The starting design was a small helical protein of 64 residues, modelled against adenylate kinase/UMP-CMP kinase from Giardia intestinalis.

Target sequence: MKVIVFLLGGPGAGKSTQADLLAKHPKVACVGAGDCLRAEMNRAGSEHAAYIKECIANGVIVDGMITAALLHDFCVTSNKEVIIIDGFPRSVNNYNCFLKIFGETPHIMLTLSCSEETLRNRIRQRILSKSTRIDDNEETLMKRIAIYNSETQEIYRELDRKGMRINVEATNNIEETHQRILNKLALYFE

Starting binder sequence: MSERLEEILSYMDPDEQKFMRLMLEQFKKSGYDEKKVYSFFKQFMNDDELDILYIMADILEEER

In silico complex, binder last:
């Protein structure tokens, strides 16, 4: 019986960095929903590869049942006690697909958020660190954050209602943010 | 594809470049409408990849 933790975070929240750090813990494996789909698309003998490639060619969202099945396969084959599912679910439909495939609820959803100031600073640092000049477009990046929030609002509220979501506010200090996450997940590492 | 976009792509390995080009093609097909394709992008990409794609999508839209 494995501990299942959903990990979500909007643009600029640093979710990938924190997922990588969590994956270093001896009891933890991380699996990205997107990584699963891209790996399956390229896997020899995959019964889903042609469908996923067709979805990409047509700009169509992959059936969440397939994504949930791939995540389940990862969880069943992993030797780790705690599985961090990165970037899934992002909708109530995704969550329902998870429930159908796994036949159980997750232990918790951990969401990363950033203050507007932290997000603006991270965006500036990323732009300034490129070797080419990329035009500053903070307004467009804020619109993308708004889209993320509008699309995840329903699943966040649903899991809040069930007492199944914990939020961590990310700071500009990666290690501090990591410790905040570990403190929230400490119960599951025992 | 413009010189700016090709420079950003040059930091990626060939498989990642191919994948990013497919994503930018879907952005163009949407009529440069990020809202229409956001959920599609998010299903395949982690935060770092998405942040780079957003920068590239902005450049692509600016240069259309």
């Amino acid at each position: 019986m494995k501990v299942i933790v959903f990990l979500l975070g909007g643009p600029g929240a640093g979710k990938s960095t924190q997922a990588d750090l969590l994956a270093k813990h001896p009891k933890v494996a991380c699996v990205g929903a997107g990584d699963c789909l891209r790996a399956e698309m390229n896997r020899a003998g995959s019964e889903h590869a042609a469908y996923i490639k067709e979805c990409i060619a047509n700009g169509v969202i992959v059936d969440g049942m397939i994504t949930a099945a791939l995540l389940h396969d990862f969880c069943v084959t992993s030797n780790k006690e705690v599985i961090i599912i990165d970037g899934f679910p992002r909708s109530v439909n995704n969550y329902n697909c998870f429930l159908k495939i796994f036949g159980e609820t997750p232990h918790i959803m951990l969401t990363l958020s950033c203050s507007e100031e932290t997000l603006r600073n991270r965006i500036r640092q990323r732009i300034l660190s490129k070797s080419t000049r990329i035009d500053d477009n903070e307004e467009t990046l804020m619109k993308r954050i708004a889209i993320y929030n509008s699309e995840t609002q329903e699943i966040y509220r649903e899991l809040d209602r069930k007492g199944m979501r914990i939020n961590v506010e990310a700071t500009n200090n990666i290690e501090e943010t990591h410790q905040r996450i570990l403190n929230k997940l400490a119960l599951y590492f025992e | 594809m413009s010189e700016r976009l090709e420079e950003i792509l040059s930091y990626m390995d060939p498989d990642e470049q191919k994948f990013m080009r497919l994503m930018l093609e879907q952005f163009k097909k949407s009529g440069y409408d990020e809202k229409k394709v956001y959920s599609f992008f998010k299903q395949f990409m982690n935060d770092d990849e998405l942040d780079i794609l957003y920068i590239m999508a902005d450049i692509l839209e600016e240069e259309r």

The binder's third helix lay at the centre of the interface, with Phe40, Gln43 and Phe44 against a largely nonpolar target patch that included Leu37, Ile56, Val60, Ile61 and Val62. Its second and fourth helices added flanking contacts, and binder Glu34, Glu49 and Asp51 paired with target arginines. All structures and binding effects here were computed rather than measured, and may be mistaken.

## Mutant 1

The first mutation was Lys42→Glu. The binder's lysine had rested against target Arg90 and hydrogen-bonded to it through its own backbone. This mutant ranked higher than the start and became the current lead. Glutamate kept both contacts and added a salt bridge to Arg90, so replacing like charges with an attractive pair probably explained the gain.

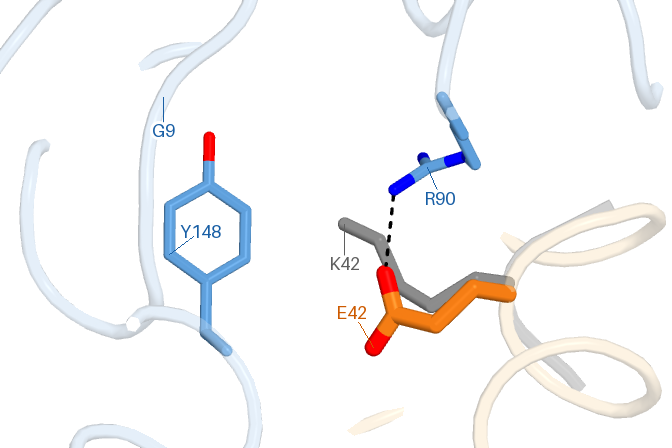
Lys42→Glu near target Arg90 and Tyr148, with the old side chain gray, the new one orange and target residues blue. These views use one predicted model apiece and draw its polar contacts as dashes; only those that persist from model to model count as bonds in the text.

## Mutant 2

Ile8→Leu + Glu49→Asp + Leu50→Asn changed a contact with target Ile134, a salt bridge to target Arg38 and a glancing contact with target Arg144, respectively. The mutant ranked far lower than the current lead. It could not be placed reliably on the target. The shorter aspartate may have struggled to reach Arg38, but the three effects could not be separated.

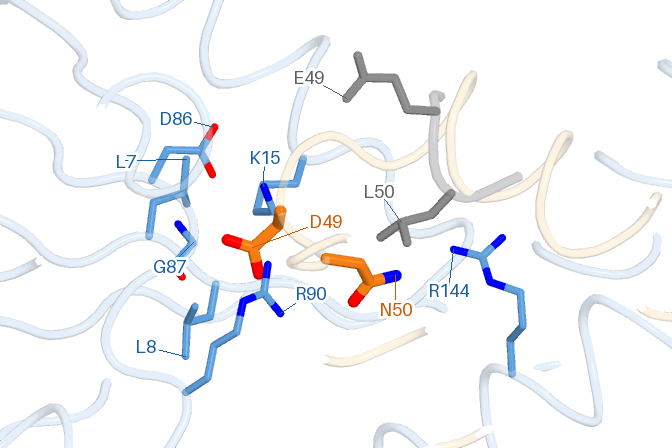
Glu49→Asp + Leu50→Asn, overlaid on the earlier pose, near target Lys15, Arg90 and Arg144.

## Mutant 3

Next came Gln43→Leu + Glu49→His + Tyr54→Ser. Gln43 had nestled among target Leu37, Ile61 and Val62, hydrogen-bonding to the Val62 backbone, while Glu49 and Tyr54 met target Arg38 and Arg144. The result ranked far lower, with no dependable binding position. Losing a hydrogen bond, a negative charge and an aromatic ring together may have removed too much support.

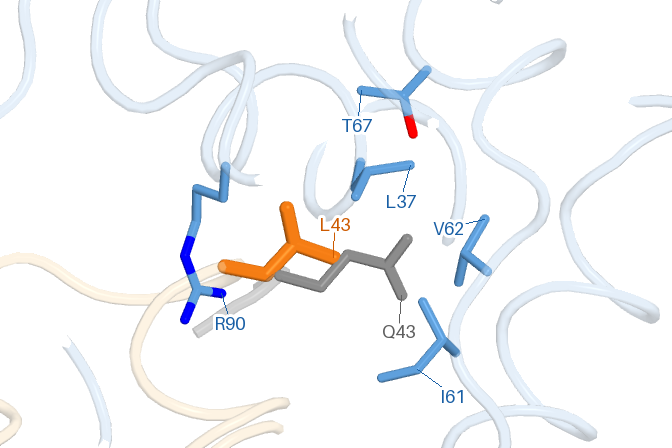
Gln43→Leu beside target Leu37, Ile61 and Val62.

## Mutant 4

Glu34→Ile replaced a residue that, in the current lead, formed a salt bridge with target Lys143. The ranking was about level, and the lead stayed. Isoleucine leaned on target Ile147 instead, and binder Asp47 paired with target Arg144, which perhaps offset the lost bridge.

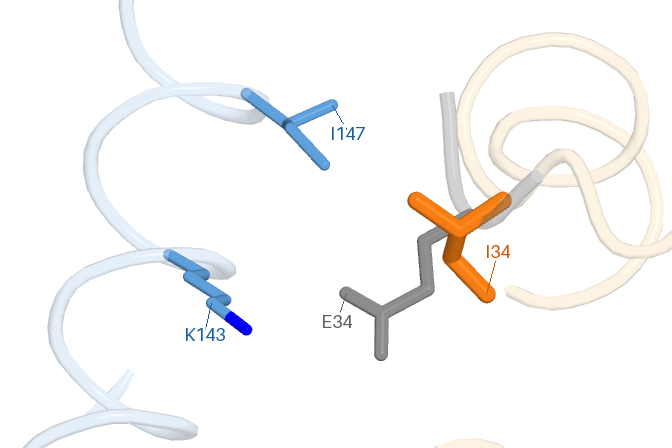
Glu34→Ile near target Lys143 and Ile147.

## Mutant 5

In Glu34→Asp + Tyr54→Phe + Asp58→Glu, the original acids both paired with target Lys143, Asp58 also hydrogen-bonded to target Thr140, and Tyr54 lay against target Arg144. This mutant ranked roughly even with the current lead and was not kept. Asp34 preserved the bridge and Phe54 the ring contact, while Glu58 only brushed its former partners. These conservative changes seemed tolerable as a set.

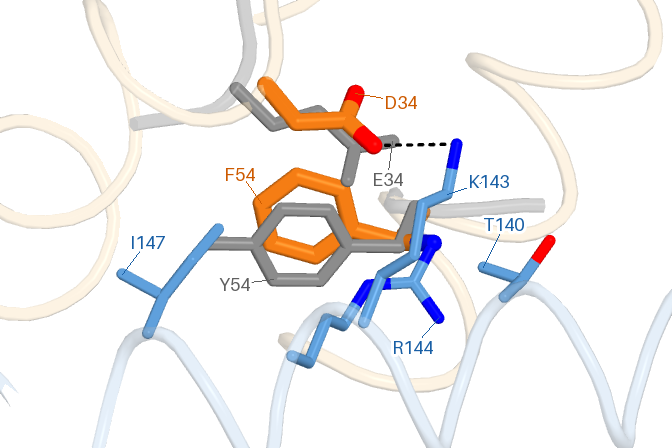
Glu34→Asp + Tyr54→Phe near target Lys143, Arg144 and Ile147.

## Mutant 6

Phe40→Trp + Asp47→Leu + Leu50→Asp altered a ring seated on target Ile56, Gly59 and Val60, along with two residues that only grazed the target. It ranked far lower, and the binder shifted. Trp40 retained only Ile56, and Leu47 had no lasting partner. Asp50 bonded to target Arg126 and the Gly12 backbone, yet the larger ring may have fitted the central patch poorly.

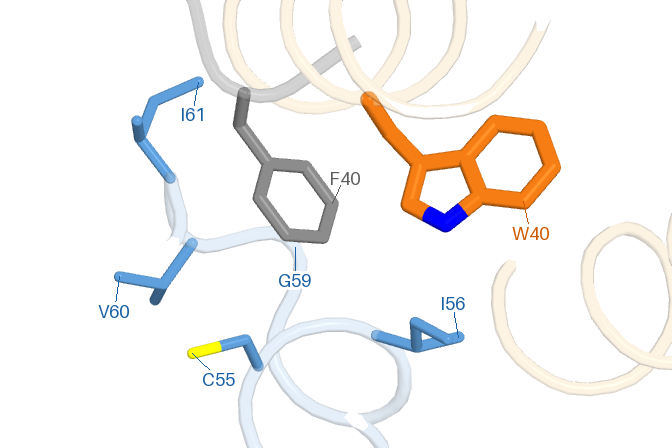
Phe40→Trp beside target Ile56, Gly59 and Val60.

## Mutant 7

Met23→Tyr changed a residue in faint contact with target Ile56. The mutant fell far below the current lead. Tyrosine found no stable target partner, and binder Gln26 lost its hold on target Gly59. The bulky ring may have disturbed neighbouring side chains, although the contacts did not fully explain so large a drop.

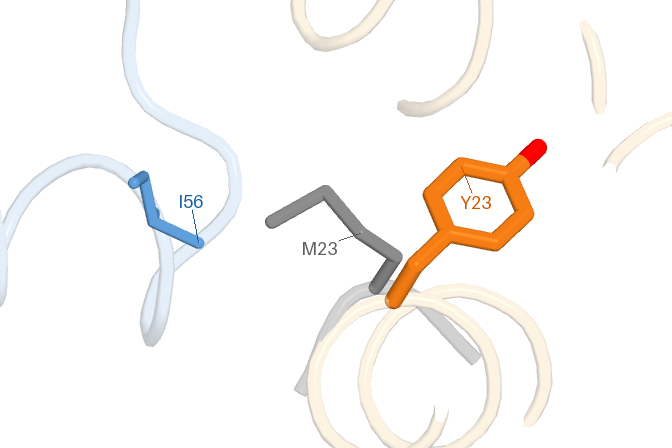
Met23→Tyr near target Ile56.

## Mutant 8

Glu49→Val changed the binder's salt-bridge partner for target Arg38. This single mutation ranked far lower and left the binder's placement uncertain. Valine cannot pair with arginine, and its branching near the backbone suits helices poorly; either could have contributed.

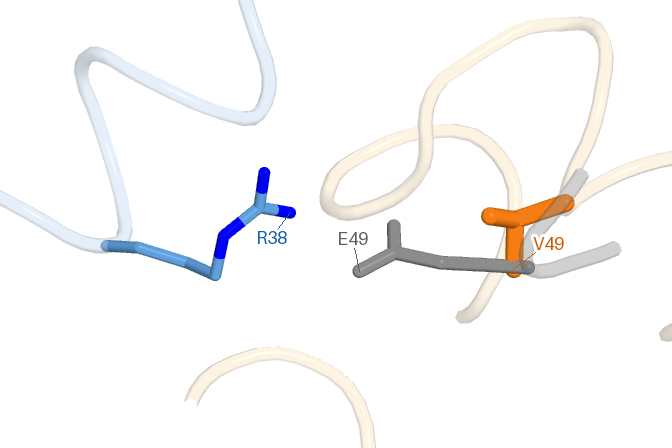
Glu49→Val near target Arg38.

## Mutant 9

Glu49→Leu replaced the same partner of target Arg38. It ranked lower than the current lead, though less severely than valine. Leucine only skimmed Arg38, and binder Phe44 stopped resting against that arginine. Both single mutants pointed to the value of the salt bridge, with leucine's better helix compatibility perhaps softening the loss.

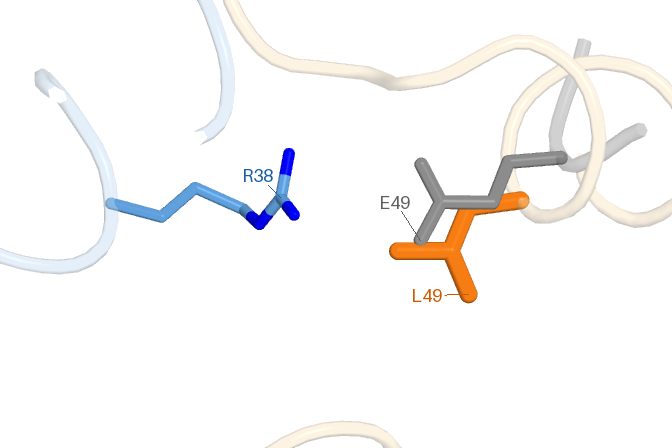
Glu49→Leu near target Arg38.

## Mutant 10

Ile8→Leu + Leu50→Glu changed the residues touching target Ile134 and, lightly, target Arg144. The pair ranked lower. Glu50 formed a salt bridge with target Arg90, but Leu8 made no persistent contact, and binder Tyr38 left target Tyr148 and Glu151. Binder Glu42 also sat close to Glu151, so repulsion and lost packing may have outweighed the new bridge.

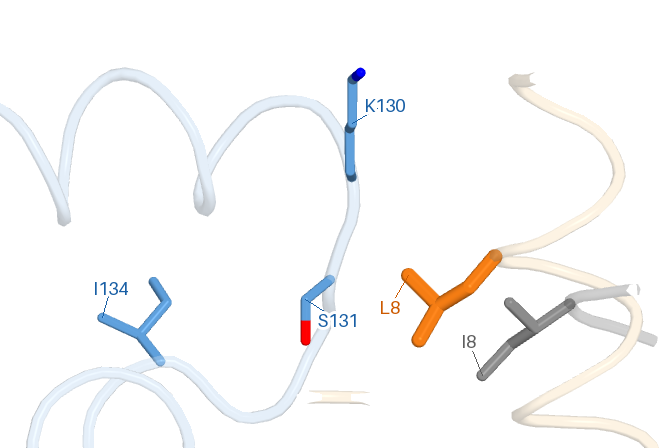
Ile8→Leu near target Lys130, Ser131 and Ile134.

## Mutant 11

Leu22→Phe + Gln43→Val replaced a leucine resting on target Ile56 and the glutamine bonded to the backbone of target Val62. The mutant ranked far lower, and no convincing arrangement of the complex emerged. As in mutant 3, position 43 had lost its hydrogen-bonding amide, a plausible cause, though crowding by Phe22 was also possible.

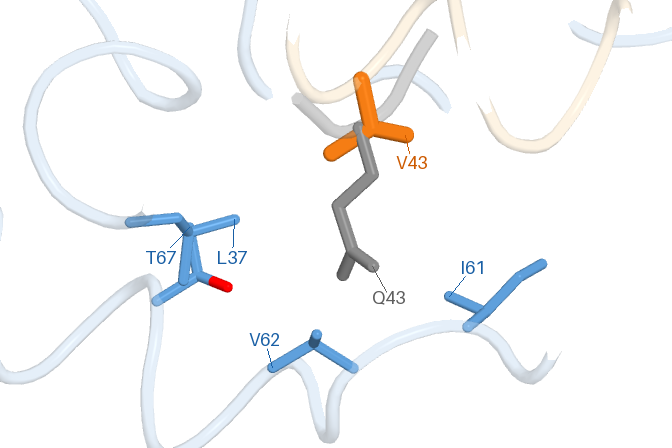
Gln43→Val beside target Leu37, Ile61 and Val62.

## Mutant 12

Arg4→Tyr + Tyr38→Phe + Leu50→Trp followed. Arg4 had lacked a regular partner, Tyr38 had covered target Ile147, Tyr148 and Glu151, and Leu50 had grazed target Arg144. The combination ranked lower. The binder moved, bringing Tyr4 onto target Arg133, Phe38 onto Arg144 and Trp50 onto target Pro11 and Tyr148. The added bulk may have displaced a better fit.

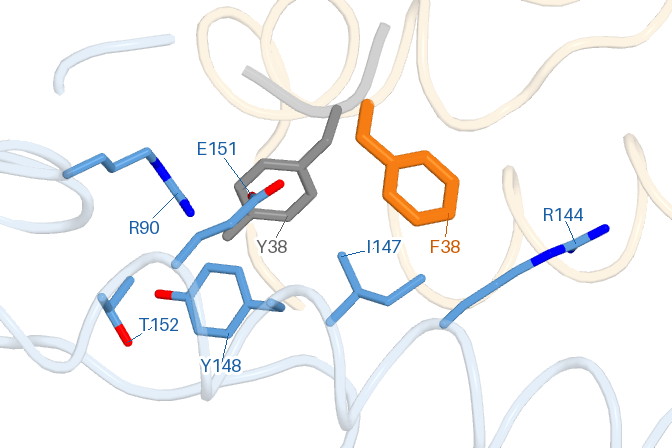
Tyr38→Phe near target Arg144, Ile147, Tyr148 and Glu151.

## Mutant 13

In Glu16→Gln + Phe19→Leu, the glutamate had no consistent target contact and the phenylalanine lay against target Arg38. This mutant ranked higher, and both mutations entered the current lead. Gln16 stayed free, Leu19 kept the Arg38 contact, and binder Asp47 gained a hydrogen bond to the backbone of target Ser16. A smaller side chain at 19 may have eased the seating, but neither mutation was tested alone.

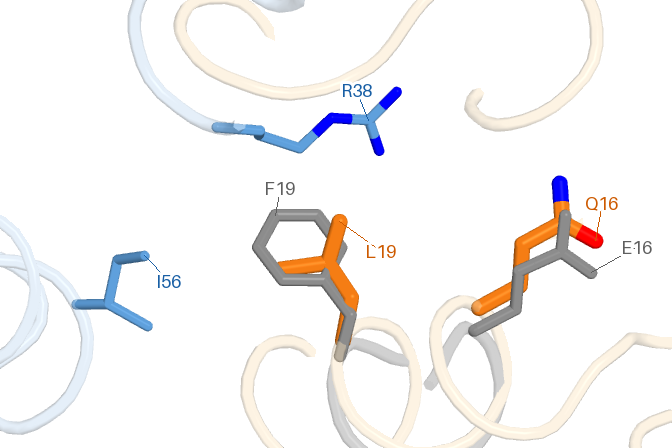
Glu16→Gln + Phe19→Leu near target Arg38 and Ile56.

## Mutant 14

Asp51→Tyr replaced an acid that now paired with target Arg144. The mutant ranked lower than the current lead. Tyrosine reached target Arg126, Ile127 and Leu141, but the salt bridge was gone, as was binder Asp47's bond to target Ser16. Extra packing apparently did not repay those polar losses.

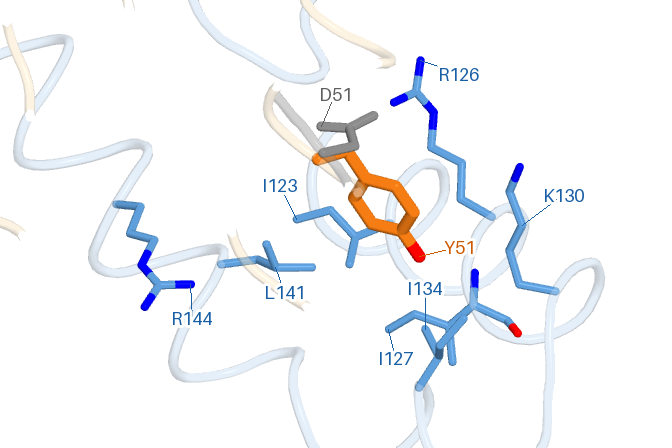
Asp51→Tyr near target Arg126, Ile127, Leu141 and Arg144.

## Mutant 15

Tyr11→Lys + Asp13→Ser + Tyr54→Phe changed two residues without lasting target contacts and the ring lying on target Arg144. Ranking higher, this mutant became the current lead with all three mutations. Phe54 kept the contact, while Lys11 and Ser13 remained unengaged. Binder Leu19 and Phe40 picked up target Ile56 and Val60, respectively. The cause was unclear, since Phe54 had also appeared in mutant 5 without a gain.

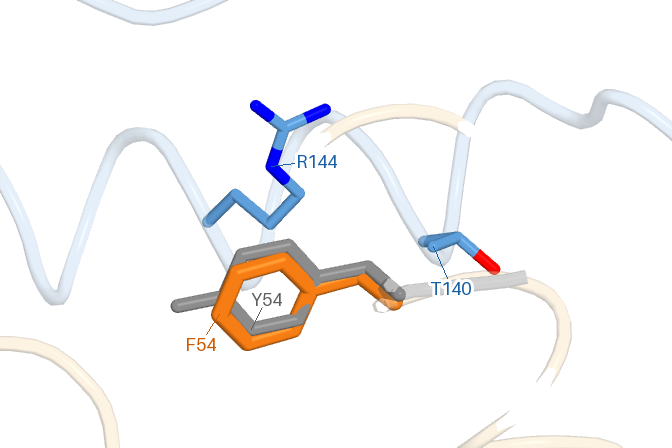
Tyr54→Phe near target Thr140 and Arg144.

## Mutant 16

Asp15→Glu + Lys18→Glu + Leu22→Ala altered two residues without stable partners and the leucine on target Ile56. The mutant ranked higher, and all three mutations were kept. Glu15 came lightly against target Arg38 and Asn42, Glu18 stayed free, and Ala22 only brushed Ile56. Added negative charge near Arg38 or reduced crowding may have helped, but the contacts did not settle it.

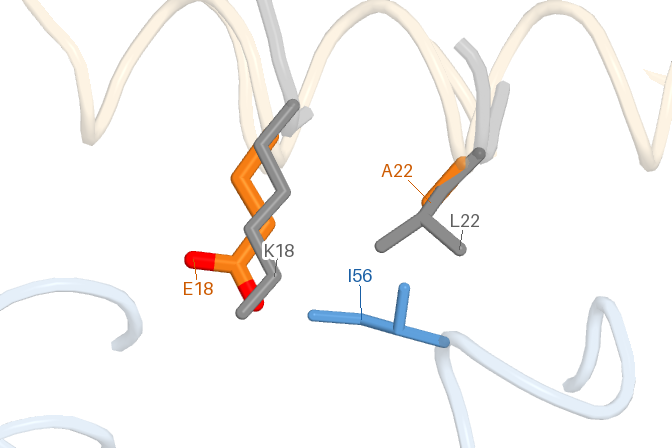
Lys18→Glu + Leu22→Ala near target Ile56.

## The final design

The best design overall was mutant 16, which combined the mutations of mutants 1, 13, 15 and 16. It ranked far higher than the start, and its interface was predicted with confidence.

Final binder sequence: MSERLEEILSKMSPEQQELMRAMLEQFKKSGYDEKKVYSFFEQFMNDDELDILFIMADILEEER

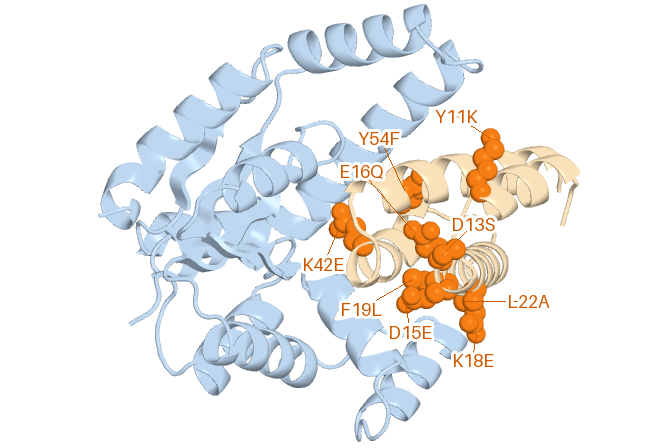
The final complex, with the target pale blue, the binder pale orange and side chains that differ from the start as orange spheres.

The predictions favored keeping the central trio: binder Phe40 and Phe44 on the nonpolar patch around target Ile56, and Gln43 bonded to the backbone of target Val62. Binder Gln26 added hydrogen bonds to the backbone of target Ala57 and Gly59, while the rings of binder Tyr38 and Phe54 lay against target Arg144. Most of these roles rested on contacts or combined mutations rather than isolated tests.

The clearest predicted preference was for acids facing the target's arginines: binder Glu42 at Arg90, Glu49 at Arg38 and Asp51 at Arg144, each supported by single mutations. Position 34 was more forgiving, accepting an acid or isoleucine, and modest side chains sufficed at 19 and 22. The predictions argued against trading those three acids for uncharged bulk or grease, and against tyrosine at 23. More tentatively, they argued against losing the amide at 43, enlarging Phe40 or replacing Leu50.